Engineer: The target is a DUF4406 domain-containing protein: MKRPVYLAGSIAKDPNYRVKFVRAEAALRKKGYNVLNPALLPEGLTRAEYMRICISMIDVAAAVFALPDAGESAGAQVELAYCRYIGKPVVELEEDRA

The starting design is an 84-residue minibinder: DDDDDETAEYFLRFLKRFLRFFKRLKKALKKLKKENGEDAEEVEEDVKNASEFLKIFLEYMEEEFGGNDDVARARRMLDSLANQ

Which site are we looking at?

Analyst: A mostly helical surface of the target. One stretch includes Arg47, Ala48, Met51 and Arg52, and another includes Val78, Ala81, Tyr82, Arg84 and Tyr85. All structures and changes in binding here are computed, not measured.

Engineer: The starting binder has no reliable pose, so its contacts are unknown. Tell me what F11Q/E52K/F57D does to affinity.

Analyst: Lowers it, by prediction. This variant cannot be placed reliably either, so contacts offer no explanation. The start remains the parent sequence, the best so far, which only an improvement replaces.

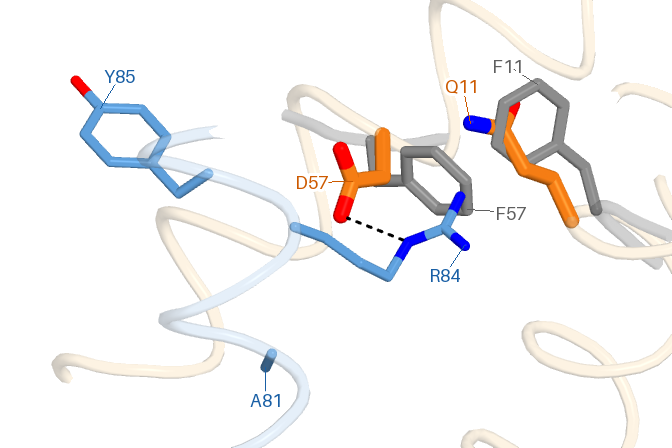
F11Q and F57D near target Ala81, Arg84 and Tyr85, with the old binder overlaid on the new pose, old side chains gray, new ones orange and target residues blue. In every panel, a dashed line is a polar contact in that particular model; the description keeps to bonds found in a majority of the models.

Engineer: Explain what I56L/Y60W, in helix 2, does to binding. Again the old contacts are unknown.

Analyst: It enhances predicted binding, and both edits carry forward. A pose emerges in which Trp60 lies against the target's Ala48, Met51 and Val78, while Leu56 grazes its Gln77, Val78 and Ala81. The larger ring plausibly covers that hydrophobic patch better, though neither edit is tested alone.

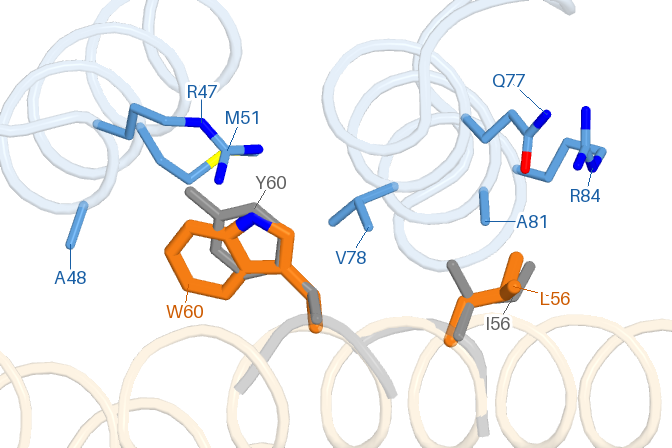
Y60W and I56L with target residues including Ala48, Met51, Gln77 and Val78.

Engineer: Binder Ala50 rests on target Tyr85, and binder Glu52 forms a salt bridge with target Arg84. Does A50E/E52Q hurt binding?

Analyst: Yes, predicted binding falls sharply, and the pose becomes uncertain. Glutamate may crowd the tyrosine, and glutamine removes a complementary charge. Either could be responsible.

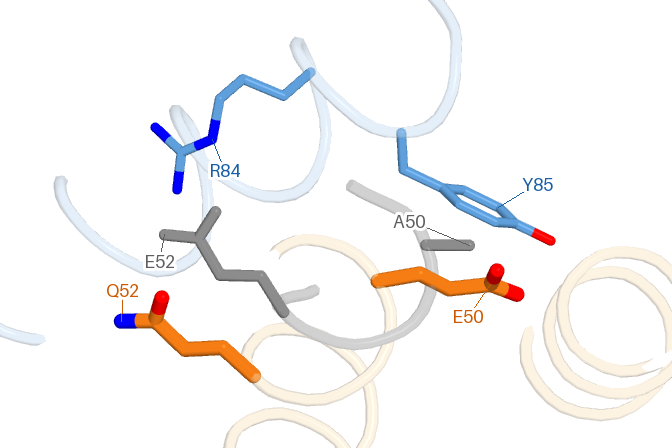
E52Q and A50E beside target Arg84 and Tyr85.

Engineer: Binder Phe21 contacts target Tyr85, and binder Asn49 contacts target Arg84. F21H/N49H: good idea or bad idea?

Analyst: Good idea. Predicted affinity rises greatly, and this becomes the parent sequence. Both histidines keep those contacts, and His21 adds a hydrogen bond to Tyr85. Rings that can both pack and hydrogen-bond may suit these partly polar partners, but the credit belongs to the pair.

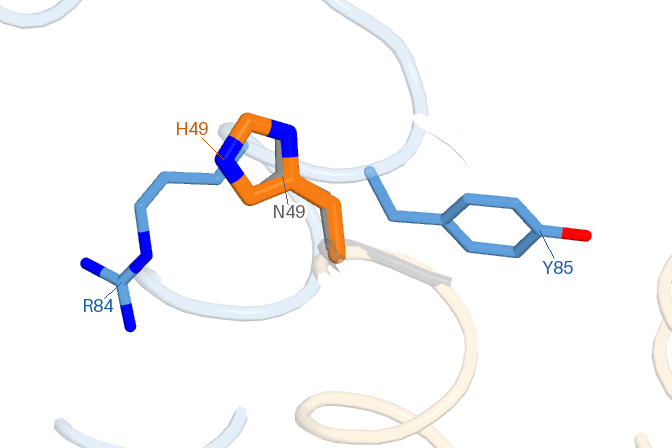
N49H beside target Arg84 and Tyr85.

Engineer: Phe22, in binder helix 1, only brushes target Tyr85. Can I order F22Y without losing binding?

Analyst: Yes, binding is expected to hold steady, so the parent sequence stays. Tyr22 is just as peripheral. The backbone of binder Phe18 gains a hydrogen bond to Tyr85, without evident benefit.

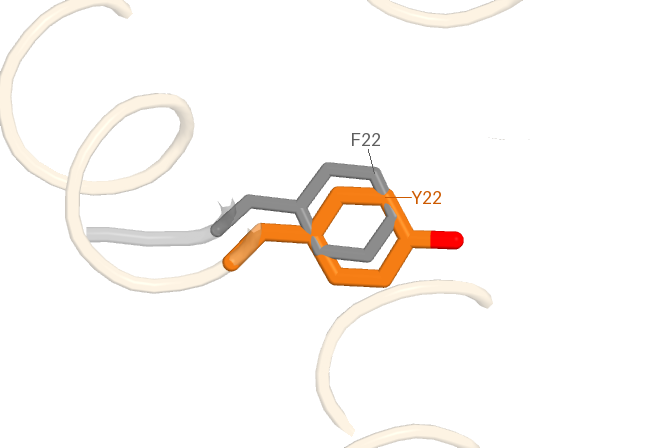
F22Y, with no target residue near enough to draw.

Engineer: Binder Phe53 sits against the target's Ala81, Tyr82 and Tyr85, and binder Glu64 packs and pairs charges with target Arg47. Tell me what F53V/E64M does to affinity.

Analyst: Lowers it steeply in the prediction, leaving no dependable pose. Valine probably covers too little of the patch, and methionine cannot form the salt bridge. Their shares of the loss are unclear.

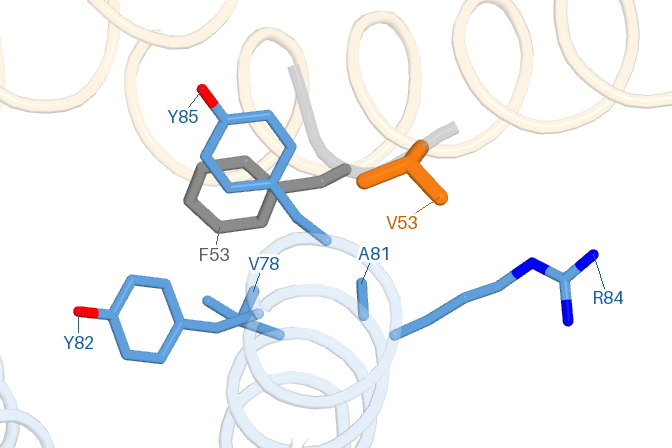
F53V with target Val78, Ala81, Tyr82, Arg84 and Tyr85.

Engineer: Explain what F53W alone does on that same Ala81, Tyr82 and Tyr85 patch.

Analyst: It impairs modelled binding. Trp53 keeps those contacts and adds a hydrogen bond to the backbone of target Val78, so contacts alone don't explain the drop. Phenylalanine may simply fit the space better.

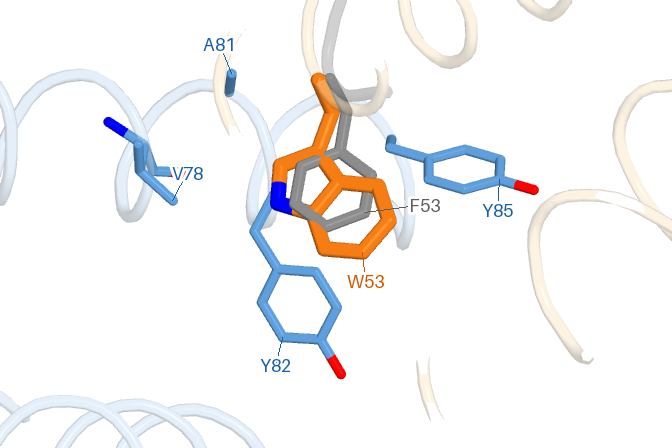
F53W among target Val78, Ala81, Tyr82 and Tyr85.

Engineer: Phe18, in binder helix 1, leans on target Tyr82 and Tyr85. Does F18E hurt binding?

Analyst: No, it is predicted to help, and it joins the parent sequence. Glu18 packs against Tyr85 and hydrogen-bonds to it. Elsewhere in the binder, His21 loses its own bond to Tyr85, Phe11 leaves target Ala48 and Phe14 leaves target Ile55. A carboxylate that reaches the tyrosine hydroxyl may be a good enough acceptor to outweigh those losses.

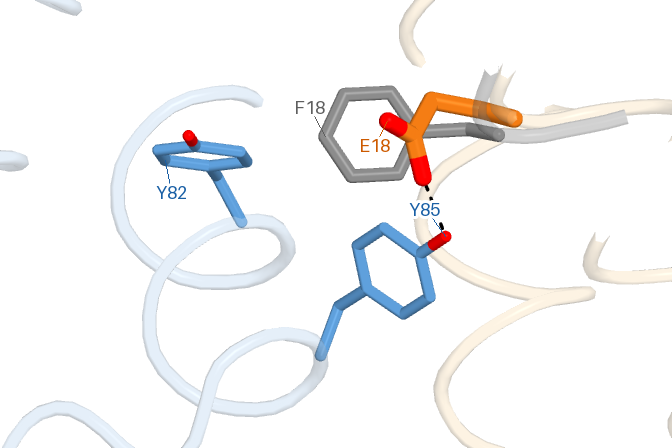
F18E beside target Tyr82 and Tyr85.

Engineer: Binder Asp4 skims target Thr46, and binder Phe14 presses on target Tyr82. D4E/F14Y: good idea or bad idea?

Analyst: Bad idea; computed binding drops. Glu4 has no lasting contact, and Tyr14 only grazes target Tyr82 and Tyr85. The added hydroxyl may disturb packing, though that edit is not isolated.

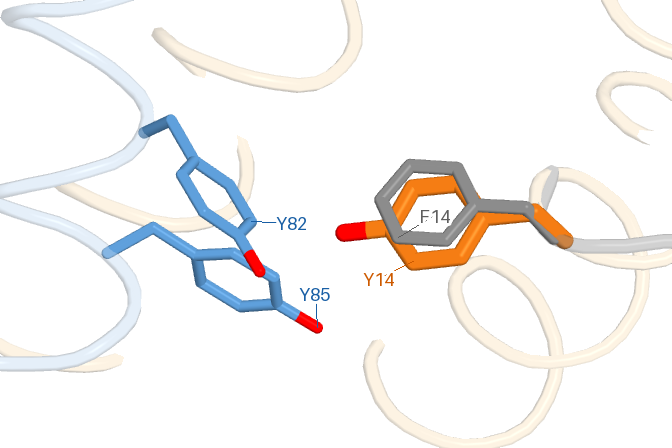
F14Y beside target Tyr82 and Tyr85.

Engineer: Binder Ala50 meets target Tyr85, and Phe65, in a binder loop, covers target Ala48. Can I safely order A50P/F65D?

Analyst: No, expect a large loss of binding. The pose is no longer reliable. Proline likely distorts helix 2, and aspartate replaces a hydrophobic contact with a charge.

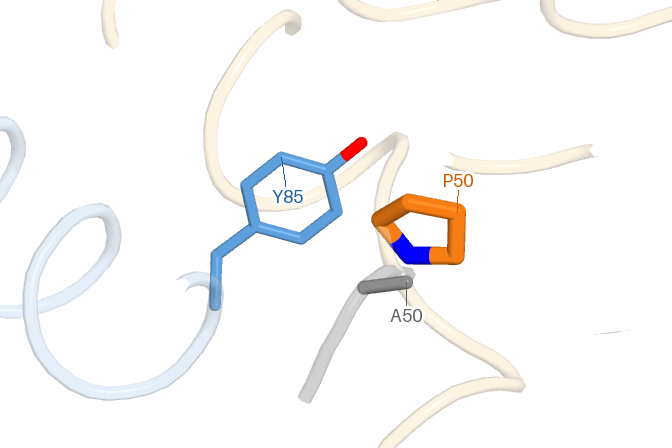
A50P next to target Tyr85.

Engineer: The binder's Tyr10 lies along target Arg52, its Phe14 against target Tyr82, and its Phe57 just reaches target Val78. Tell me what Y10H/F14M/F57L does to affinity.

Analyst: Raises it, by prediction, and all three edits carry forward. Each new residue keeps its predecessor's contact, so the contacts don't explain the gain. Smaller or more flexible side chains may settle together more easily.

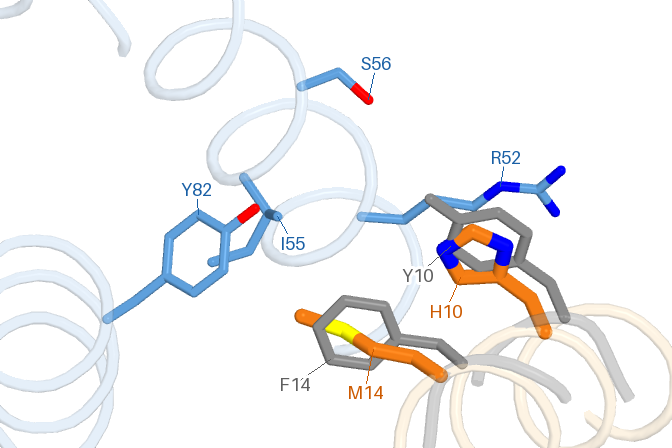
Y10H and F14M with target Arg52, Ile55, Ser56 and Tyr82.

Engineer: Binder Glu18, Ala50 and Phe53 all meet target Tyr85, with Glu18 hydrogen-bonded and Phe53 also covering target Ala81 and Tyr82. Explain what E18D/A50G/F53L does.

Analyst: It severely impairs predicted binding. Asp18 still packs but loses the hydrogen bond, and Gly50 hardly reaches Tyr85. Leu53 keeps its partners, and binder Trp60 gains target Ala74. Shorter reach, a less stable helix and the missing aromatic ring could all contribute.

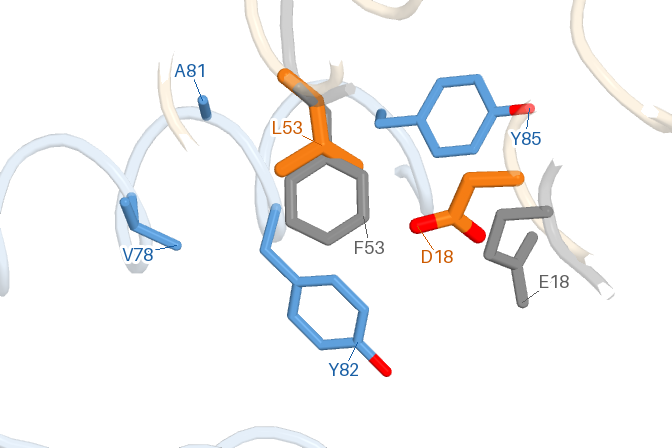
F53L and E18D with target Val78, Ala81, Tyr82 and Tyr85.

Engineer: Binder Asp3 sits near the similarly charged target Glu49, while binder Lys27 and Gln84 have no regular target partner. Does D3E/K27A/Q84S hurt binding?

Analyst: No, predicted binding is essentially unchanged. None of the new residues contacts the target consistently. The like-charge encounter disappears, which suggests it costs little.

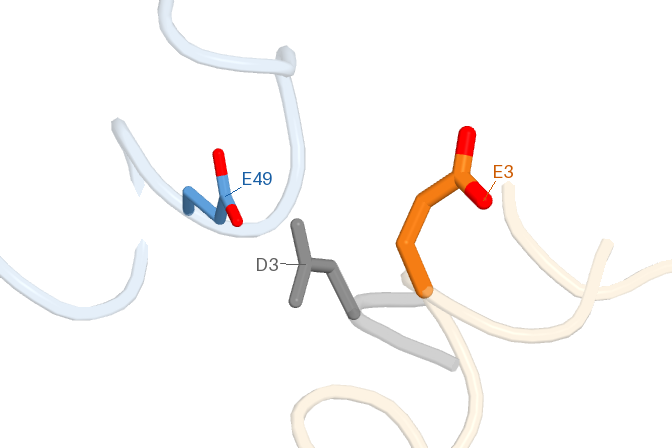
D3E near target Glu49.

Engineer: Thr7, in binder helix 1, rests on target Ala48. T7N: good idea or bad idea?

Analyst: Neither, really. Modelled binding holds steady, so Thr7 stays. Asn7 keeps Ala48 and hydrogen-bonds to target Arg52, while binder Phe11 and Trp60 pick up target Ala48 and Ala74, respectively. Binder Glu6 loses its salt bridge to Arg52.

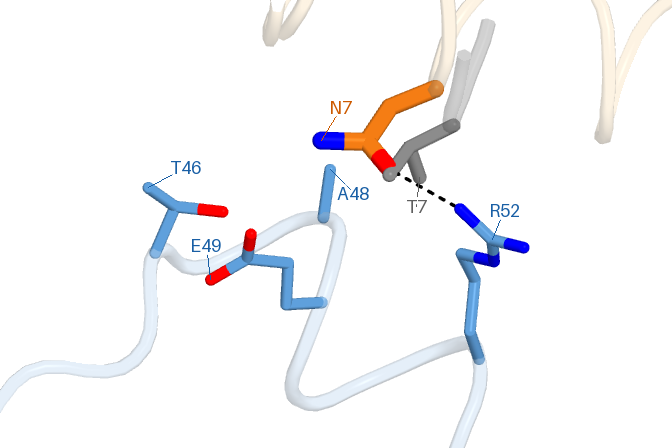
T7N with target Thr46, Ala48, Glu49 and Arg52.

Engineer: Can I order T7N/M77S without losing binding? Thr7 touches target Ala48, while Met77, in binder helix 3, has no stable target contact.

Analyst: Yes, binding is predicted to hold. Ser77 stays off the interface, and Asn7 again bonds to target Arg52. Binder Glu6 keeps its salt bridge this time, so the new hydrogen bond seems to add little in itself.

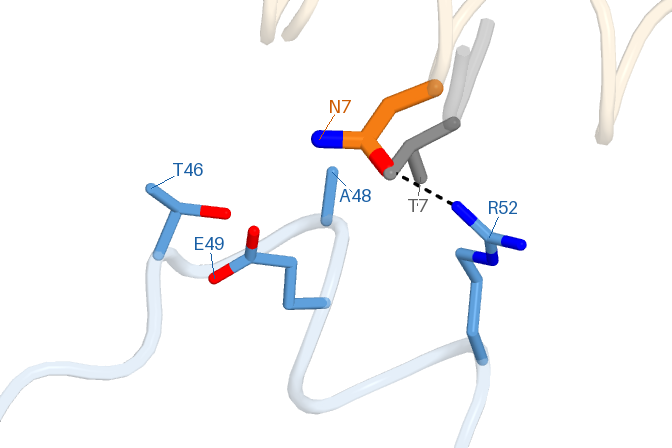
T7N near target Ala48 and Arg52.

Engineer: Tell me what T7N/K16R/D46L does to affinity. Of the old residues, only Thr7 engages the target, at Ala48.

Analyst: Leaves it about unchanged in the prediction. Asn7 repeats its contacts and binder Trp60 gains target Ala74. Arg16 and Leu46 find no steady partner on the target.

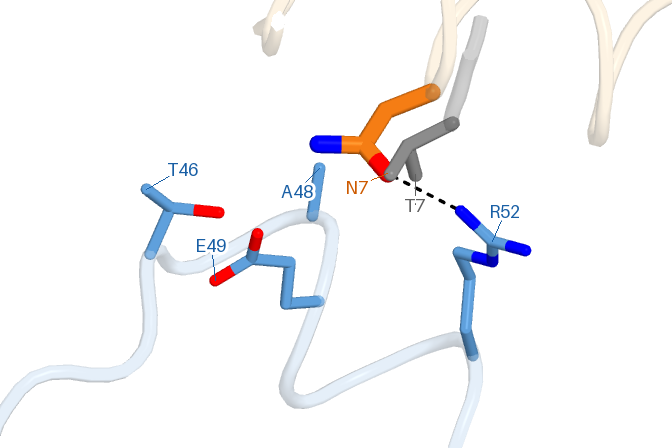
T7N beside target Thr46, Ala48, Glu49 and Arg52.

Engineer: Explain what T7N/R73E does. Thr7 sits on target Ala48, and binder Arg73 lies outside the interface.

Analyst: It leaves computed binding about the same. Glu73 stays outside too. Asn7 bonds to target Arg52, binder Glu6 loses that arginine, and binder Phe11 gains target Ala48. Competition from water may make these polar contacts worth little.

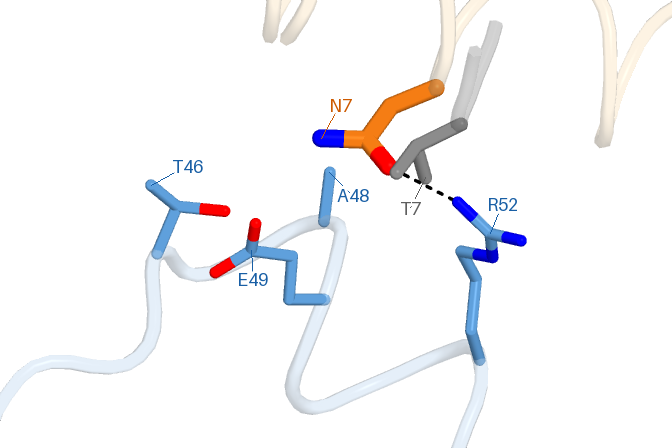
T7N with target Ala48, Glu49 and Arg52.

Engineer: Binder Asp3 is still near target Glu49, and binder Glu59 has no persistent target contact. Does D3E/E59N hurt binding?

Analyst: No, the prediction is essentially level. Glu3 brushes Glu49 and Asn59 stays clear of the target, so both changes look peripheral.

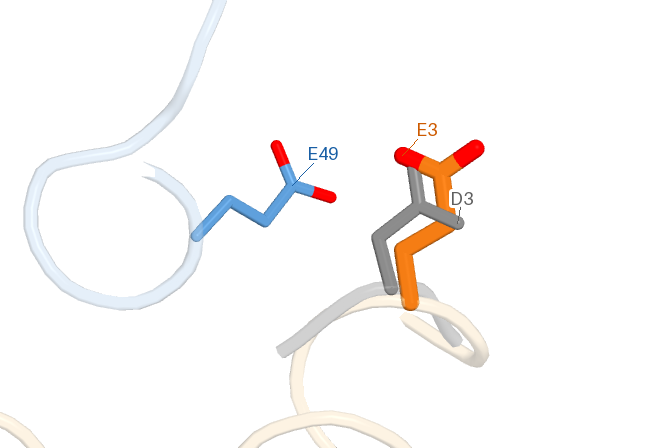
D3E beside target Glu49.

Engineer: D3E/E9Q/E41K: good idea or bad idea? Asp3 neighbours target Glu49, while binder Glu9 and Glu41 lack steady target contacts.

Analyst: Neither. Predicted binding holds steady, probably because none of the replacements engages the target consistently.

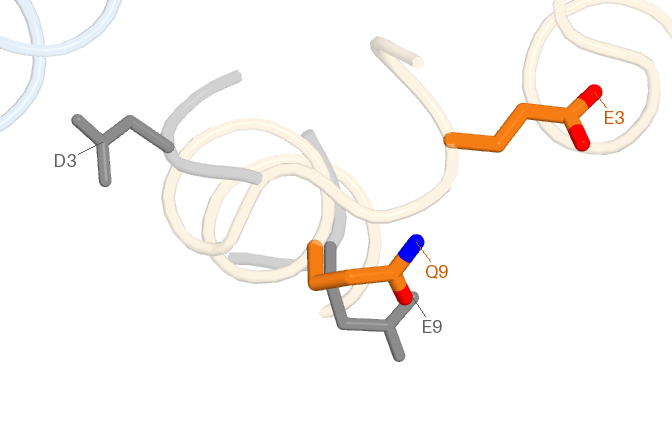
D3E and E9Q, with the old binder overlaid on the new pose and no target residue near enough to draw.

Engineer: Which design is best overall?

Analyst: The one carrying Y10H/F14M/F18E/F21H/N49H/I56L/F57L/Y60W, with a confidently modelled interface and far better predicted binding than the start: DDDDDETAEHFLRMLKRELRHFKRLKKALKKLKKENGEDAEEVEEDVKHASEFLKLLLEWMEEEFGGNDDVARARRMLDSLANQ

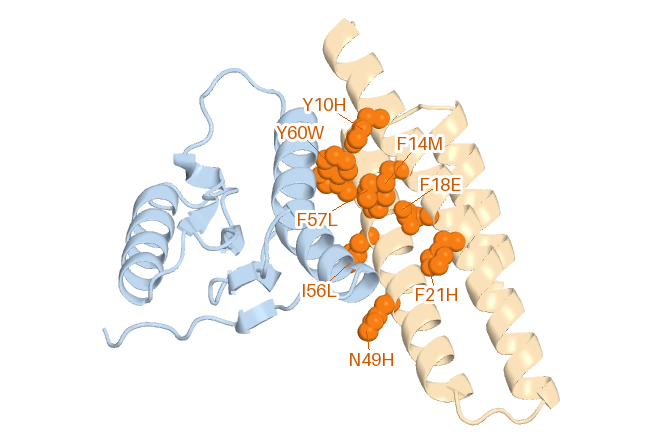
The whole final complex, with the target pale blue, the binder pale orange and side chains that differ from the start as orange spheres.

Engineer: What does this target want from a binder?

Analyst: The predictions favor surrounding target Tyr85 with phenylalanine at binder position 53, a small alanine at 50, histidine at 21 and a glutamate long enough to hydrogen-bond from 18. They also favor a broad ring, Trp60, over the target's Ala48, Met51 and Val78, with binder Phe65 and Leu56 packing nearby and a nonpolar Met14 on target Tyr82.

The target's arginines take acids and histidines: Arg84 meets binder His49 and Glu52, Arg47 meets Glu64, and Arg52 meets Glu6 and His10. Most of these preferences rest on grouped edits or contacts alone; Glu18 and Phe53 have support from single edits.

The predictions argue against resizing Phe53, and against variants that replace Ala50 with glutamate, proline or glycine or remove the acids at 52 and 64. Edits away from the interface change little, and an extra hydrogen bond does not guarantee better predicted binding.